Researcher: The target is a class I SAM-dependent methyltransferase from Pseudomonadota.

Target sequence: MRTLQQLRLEFLQYKIEPIGWLGDSPSRFDFYTETAIGCDTILELGVFTGLTTTAFMLAQPKRLVSVDISDEHFRIRHELEQAAKELSVDFEFRIADDLAMEPLASDLLFIDTTHTYEQTLAELNRFGPLARKKIVLHDMTTAGVYQAVFQWLWDNKQFHITYHDSRGCGAVVCERHVGY

Starting minibinder: MKLTKKESDEVVEKIIKILKKNFPKVSEETFEIIKNLLKKHSGDGKFKKHLKKIEKIAKEASEKYKDEGADKAFSEFLHVFKDYFVYHPEKLEE

A model of the two together, with the target as the first chain:
Amino acid sequence: MRTLQQLRLEFLQYKIEPIGWLGDSPSRFDFYTETAIGCDTILELGVFTGLTTTAFMLAQPKRLVSVDISDEHFRIRHELEQAAKELSVDFEFRIADDLAMEPLASDLLFIDTTHTYEQTLAELNRFGPLARKKIVLHDMTTAGVYQAVFQWLWDNKQFHITYHDSRGCGAVVCERHVGY
Amino acid sequence: MKLTKKESDEVVEKIIKILKKNFPKVSEETFEIIKNLLKKHSGDGKFKKHLKKIEKIAKEASEKYKDEGADKAFSEFLHVFKDYFVYHPEKLEE
Repeated sequence: MRTLQQLRLEFLQYKIEPIGWLGDSPSRFDFYTETAIGCDTILELGVFTGLTTTAFMLAQPKRLVSVDISDEHFRIRHELEQAAKELSVDFEFRIADDLAMEPLASDLLFIDTTHTYEQTLAELNRFGPLARKKIVLHDMTTAGVYQAVFQWLWDNKQFHITYHDSRGCGAVVCERHVGY
Repeated sequence: MKLTKKESDEVVEKIIKILKKNFPKVSEETFEIIKNLLKKHSGDGKFKKHLKKIEKIAKEASEKYKDEGADKAFSEFLHVFKDYFVYHPEKLEE
């Protein structure tokens, strides 16, 4: 049974990623942890191997809800469930279509699903208004993702981009303006 | 001043030409989505008034990220574009 810090090290060393498909995503591991600090509830849409799940759990939220249509690549699930018990994190993994589940509120909404325009925009429309503090998206250099983000933010000015990382796959942080 | 629909569409076509010139490897599907987004917001004339600024932002992003991939460079263009035209339009007015 590996600890969260052992899992972090293995992600950074590409020992968990199948075939290295995630490009430079492990280089953002600590960034995802840091951006989640101070968020009591996290909704993660898209899990895959559990890189961002591990990073968010290291921020020790009170509740982490992680959703994917499959657990096929989520081989560290039981290690994360054990770590959540030790850290008193209320961790829940759901196998579901996120567009079919009840909308959930969160302090931090994370999106890393299909990277298409239609899916990303639908996820932002369904869950974005319920994000109390932050929306974080992976793959911001992917056309479908940045198309959806720029359109949604134009229509939802209560959020603004506070961080844009265009290296490799990219990422973006959108924060809710105070008083919205 | 507010533009007619025809004037607004002509401005958007000029912007798309600028973007295709600076980001030739970005997909036509991307440009179609961006074109439709720009058409929704071009009627107040700010795009027309600031076409030179739009071109400057495109050239700077394409040059800064020329070795990093077309979608990366274009996402940076969109980020800077939105900062000026959506969040801080007062910065366009000297």

Modeller: All structures and binding outcomes here are computed, and none is measured.

Researcher: The first step is E76M, in binder helix 4. The glutamate packs against and hydrogen-bonds to target H164 and S166. What happens?

Modeller: It is predicted to destabilize the complex, so E76 stays. The variant has no reliable pose, but methionine probably cannot replace those polar interactions.

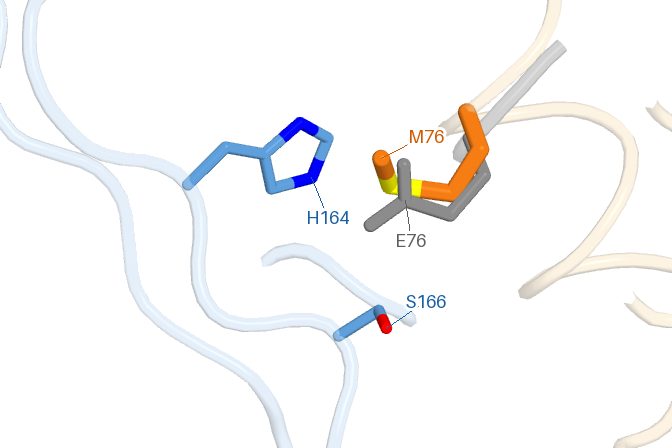
E76M beside target H164 and S166, with the old side chain gray, the new one orange and target residues blue. The close-ups each come from a single predicted structure, whose polar contacts are dashed; only those that persist from model to model count as bonds in the text.

Researcher: What about H41R, where the binder's helix 2 histidine rests against target W154?

Modeller: The mutation is predicted to be deleterious and is dropped. Its placement is uncertain; a flexible, charged arginine may suit the tryptophan less than a compact ring does.

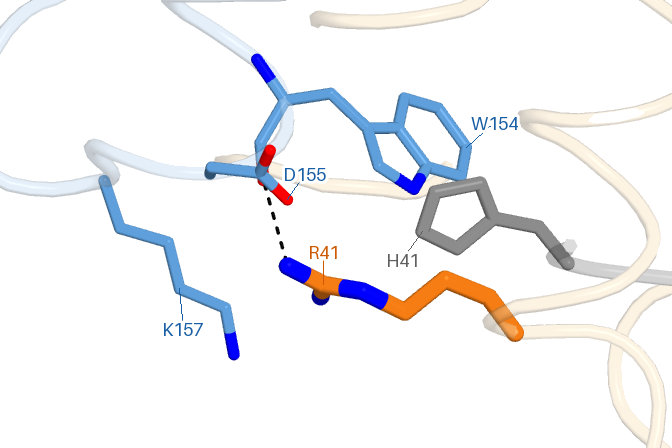
H41R with target W154, D155 and K157.

Researcher: In helix 4, binder Y87 touches target H160 and hydrogen-bonds to the F159 backbone. How does Y87Q fare?

Modeller: It is predicted to be beneficial and becomes the baseline. Glutamine keeps the H160 contact and bonds to the backbone of target I161 instead. Its amide may fit this strand better than the bulky phenol.

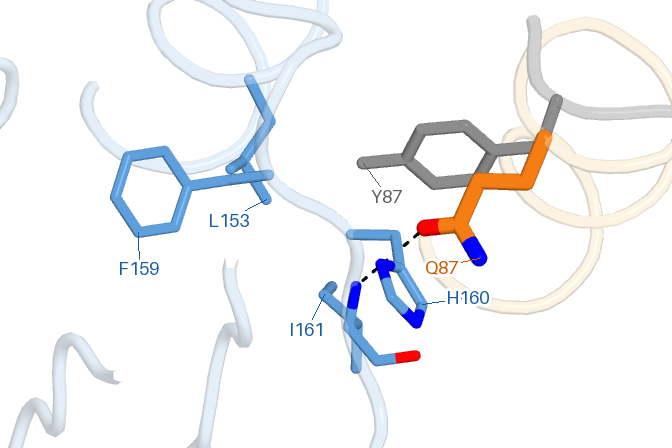
Y87Q with target L153, F159, H160 and I161.

Researcher: And D71R? This helix 4 aspartate packs against target Y146 and hydrogen-bonds to it.

Modeller: That is predicted to be highly damaging, so D71 remains. No dependable pose emerges. Arginine is longer and oppositely charged, and presumably cannot accept a bond from the tyrosine hydroxyl as aspartate can.

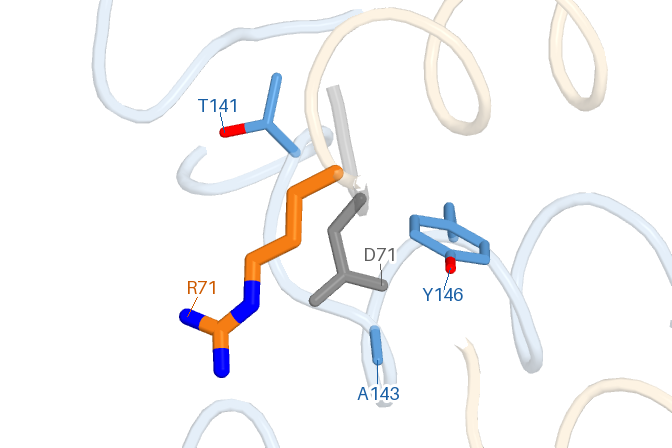
D71R laid onto the earlier design's pose, with target T141, A143 and Y146.

Researcher: Binder L37, in helix 2, lies against target F150, Q151 and W154. What does L37I do?

Modeller: It is predicted to stabilize the complex greatly, and is carried forward. Isoleucine keeps F150 and Q151 but leaves W154, while binder L38 gains contact with F150. Branching nearer the backbone may seat the helix better on this aromatic patch.

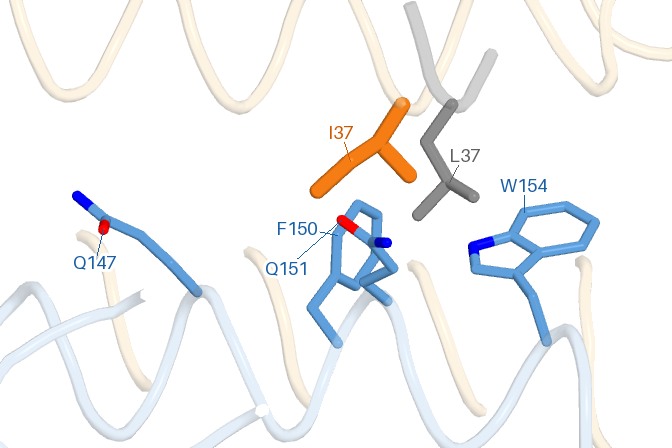
L37I with target Q147, F150, Q151 and W154.

Researcher: Next is H79L, at a helix 4 histidine touching target I161 and H164.

Modeller: It is predicted to be neutral, and the baseline keeps H79. Leucine touches only H164, and binder S75 loses its bond to the target M140 backbone. Nonpolar packing may offset those losses.

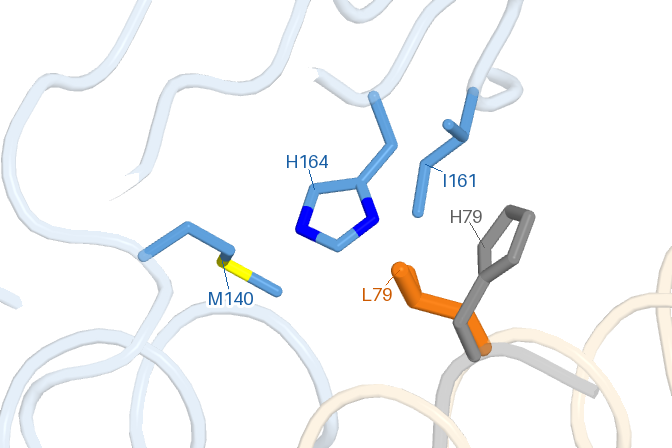
H79L with target M140, I161 and H164.

Researcher: How about V26M, in a binder loop that only grazes target Y146?

Modeller: The mutation is predicted to be deleterious, so valine stays. Methionine also just brushes Y146, while binder T30 loses its packing there. The longer chain may disturb its neighbour without adding anything.

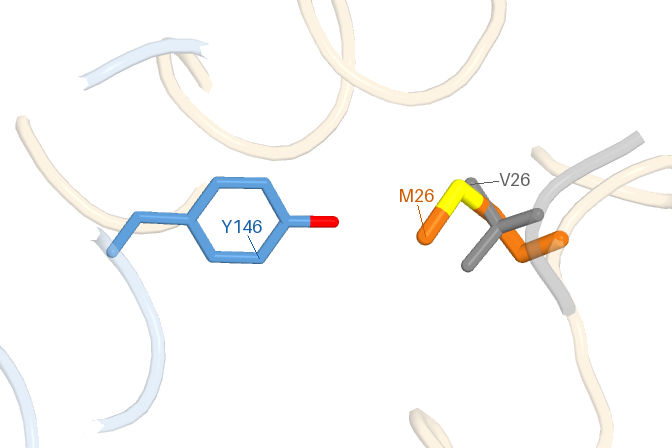
V26M with target Y146.

Researcher: Binder Y65, in helix 3, has only marginal contact with target S166. What follows from Y65E?

Modeller: It is predicted to destabilize the complex severely and is set aside. The pose is unresolved, and the original contact hardly explains the result. Tyrosine may support the binder's own fold.

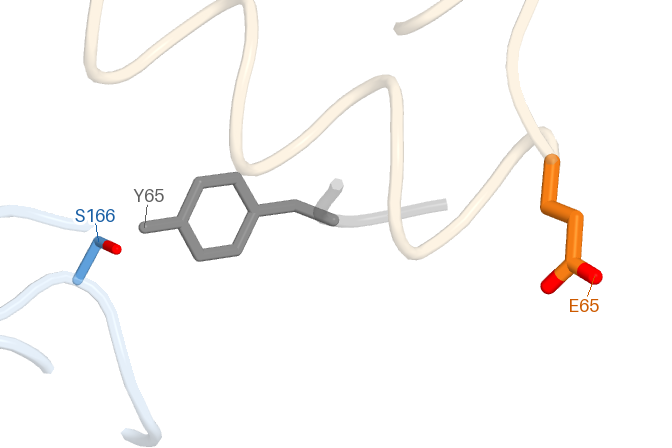
Y65E laid onto the earlier design's pose, with target S166.

Researcher: And F85L, where the helix 4 phenylalanine skims target W154?

Modeller: This is predicted to be strongly deleterious, so F85 is retained. Leucine makes no persistent target contact. Binder H41 gains a hydrogen bond to W154, but binder Q87 loses its bond to target I161. The larger ring may brace this end of the helix.

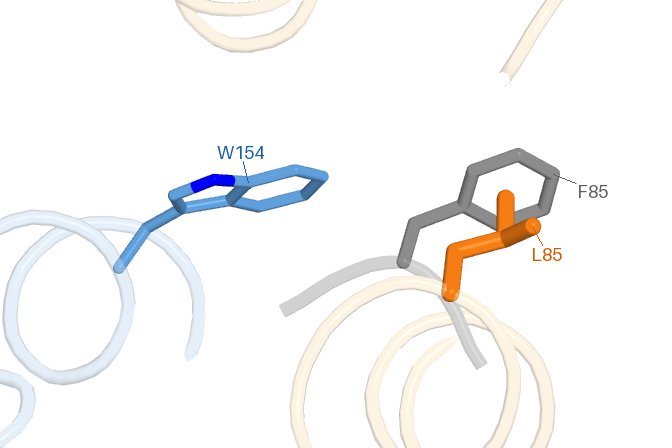
F85L with target W154.

Researcher: Binder I34, in helix 2, sits against target F150. What about I34K?

Modeller: It is predicted to be very damaging and is discarded. The variant cannot be placed reliably, but burying a charge at a hydrophobic contact is a likely cost.

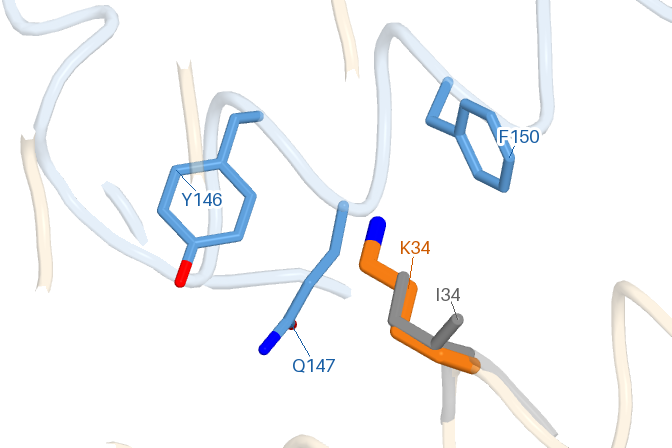
I34K laid onto the earlier design's pose, with target Y146, Q147 and F150.

Researcher: In the same helix, T30 packs against target Y146 and hydrogen-bonds to Q147. How does T30S compare with the baseline?

Modeller: It is predicted to destabilize the complex markedly, so T30 stays. Serine bonds to Q147 through both side chain and backbone, and binder I34 gains contact there, but the Y146 packing disappears. Threonine's methyl group seems to matter more than the added bonding.

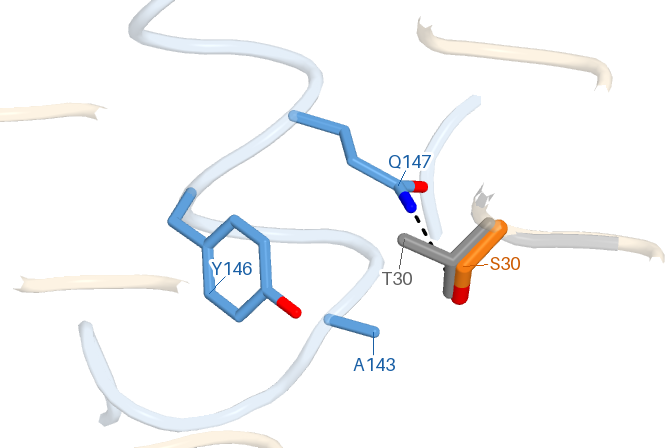
T30S with target A143, Y146 and Q147.

Researcher: Binder S75, in helix 4, touches target Y146 and hydrogen-bonds to H164 and the M140 backbone. What does S75I give?

Modeller: It is predicted to be highly deleterious and is not kept. Isoleucine packs against target M140, T141 and Y146 without those bonds. Despite gains elsewhere, binder L38 and K72 lose contacts, and E76 loses its bond to target S166. This site probably needs something small and polar.

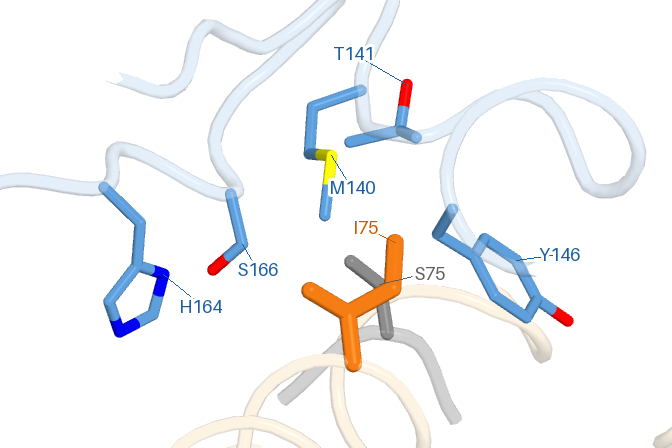
S75I with target M140, T141, Y146, H164 and S166.

Researcher: What of K40R, at a helix 2 lysine that scarcely reaches target Q151?

Modeller: It is predicted to be tolerated, without clear gain, so K40 remains. Arginine forms a salt bridge with target D155, perhaps too exposed to water to add much.

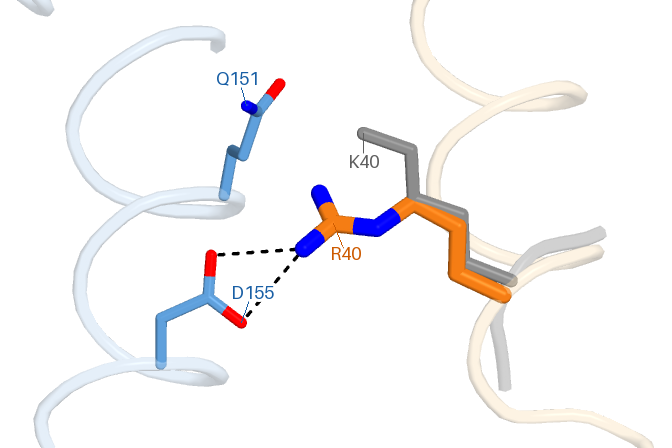
K40R with target Q151 and D155.

Researcher: And V86T, where the helix 4 valine leans on target W154?

Modeller: This step is predicted to be neutral, leaving the baseline unchanged. Threonine keeps that contact, probably because its shape resembles valine's. Binder K82 and F85 gain packing against W154, while Q87 loses its bond to target I161.

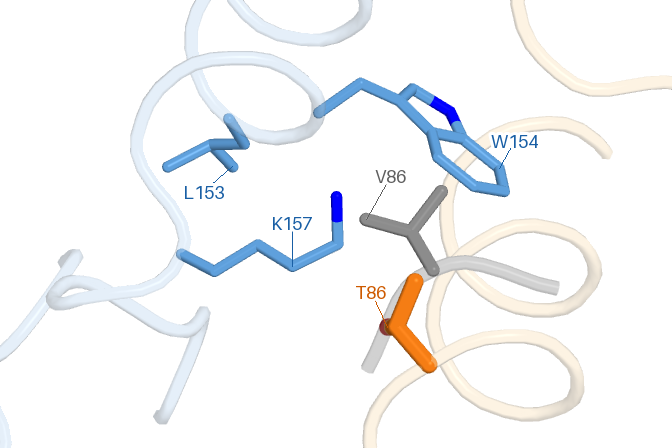
V86T with target L153, W154 and K157.

Researcher: Binder F74, also in helix 4, packs against target Y146. What happens with F74Y?

Modeller: It is predicted to be severely damaging, so F74 stays. Tyrosine shifts to target A143 and Q147, hydrogen-bonding to the latter. Binder H79 gains contact with Y146, but binder T30 loses both its Y146 packing and its Q147 bond. The added hydroxyl may compete with T30.

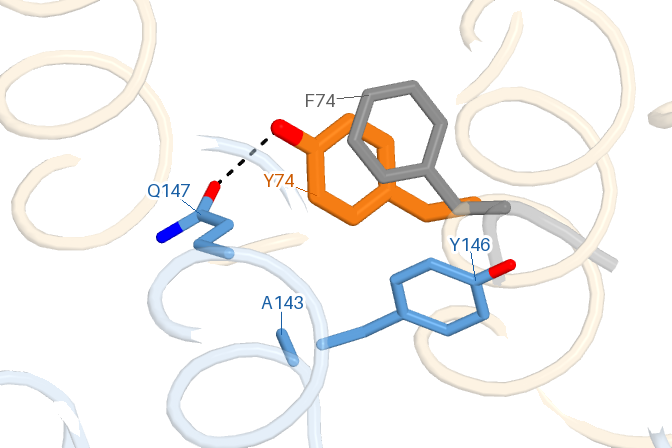
F74Y with target A143, Y146 and Q147.

Researcher: Further along that helix, K82 contacts target F150, L153 and I161. How does K82L fare?

Modeller: It is predicted to be advantageous and joins the baseline. Leucine keeps F150 and L153. Binder H79 replaces E76 in bonding to target H164, V86 reaches target K157, and S75 loses its bond to target M140. An uncharged side chain probably suits this hydrophobic patch better.

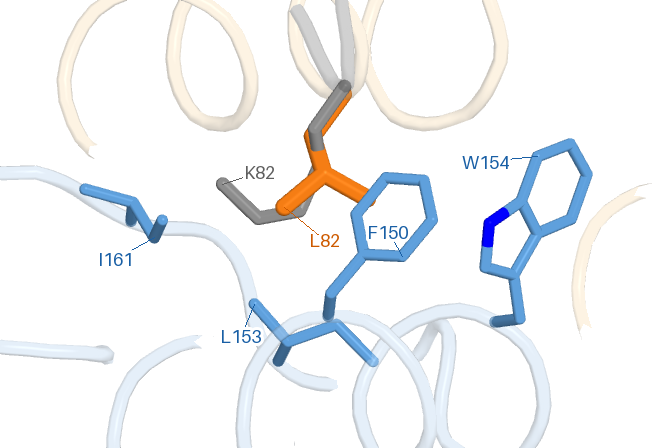
K82L with target F150, L153, W154 and I161.

Researcher: What about I33F? This helix 2 isoleucine touches target Y117 and Q147.

Modeller: It is predicted to destabilize the complex, so I33 remains. Phenylalanine keeps both partners and binder S75 gains hydrogen bonds, but binder L38 leaves target F150, and E76 loses its packing on target H164 and its bond to S166. The extra bulk may shift the binder.

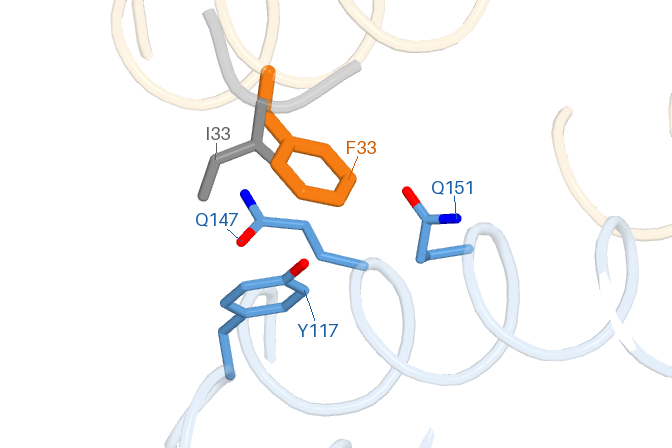
I33F with target Y117, Q147 and Q151.

Researcher: Binder T30 still packs against target Y146 and bonds to Q147. What does T30Y do?

Modeller: It is predicted to be strongly deleterious and is dropped. Tyrosine contacts target A143, G144 and Q147, bonding to Q147 only through its backbone. Both it and binder D71 lose Y146. As with serine, giving up threonine's fit against Y146 is a plausible cause.

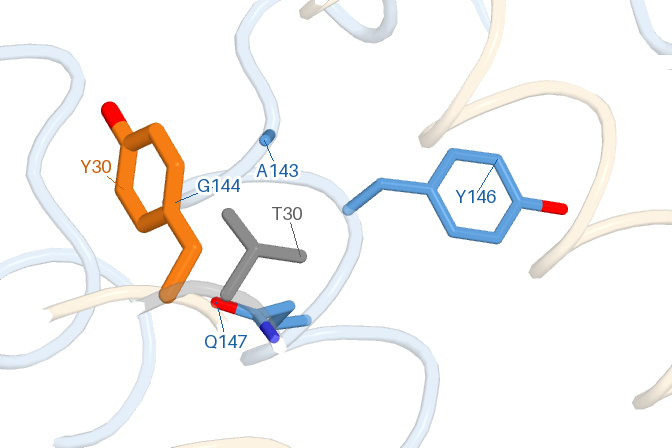
T30Y with target A143, G144, Y146 and Q147.

Researcher: Which design is best overall?

Modeller: The one carrying L37I/K82L/Y87Q, a combination predicted to stabilize the complex greatly relative to the start.

Its sequence: MKLTKKESDEVVEKIIKILKKNFPKVSEETFEIIKNILKKHSGDGKFKKHLKKIEKIAKEASEKYKDEGADKAFSEFLHVFLDYFVQHPEKLEE

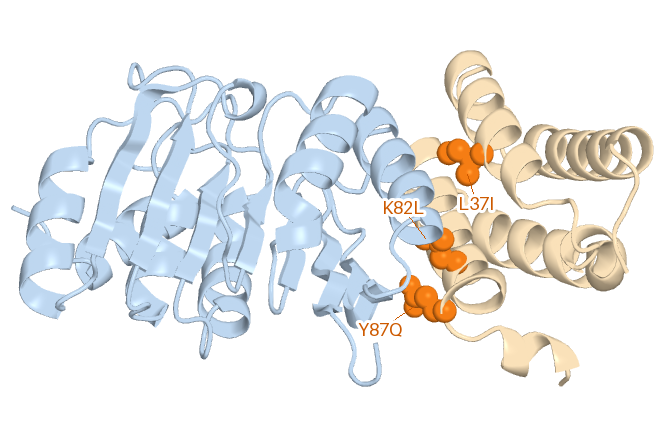
The whole final complex, with the target pale blue, the binder pale orange and the side chains changed by L37I/K82L/Y87Q as orange spheres.

Researcher: What does this target want from a binder?

Modeller: The predictions favor closely fitted, mostly hydrophobic packing along the target helix bearing Y146, F150 and W154. Binder T30, F74 and L78 meet Y146; I34, I37, L38, F81 and L82 cover F150; and H41, F47, F85 and V86 surround W154. Shape counts, with threonine preferred at 30, isoleucine at 33 and 37, leucine at 82, and phenylalanine at 74 and 85.

Around that core, they favor polar binder residues: D71 for target Y146, E76 and H79 for target S166 and H164, Q87 for the target I161 backbone, and a small serine at 75.

They disfavor positive charge at binder positions 34, 41 and 71, and extra bulk at 26, 30, 33, 74 and 75. They also caution against treating a residue with little target contact, such as binder Y65, as free to change, or giving up snug packing for an extra hydrogen bond.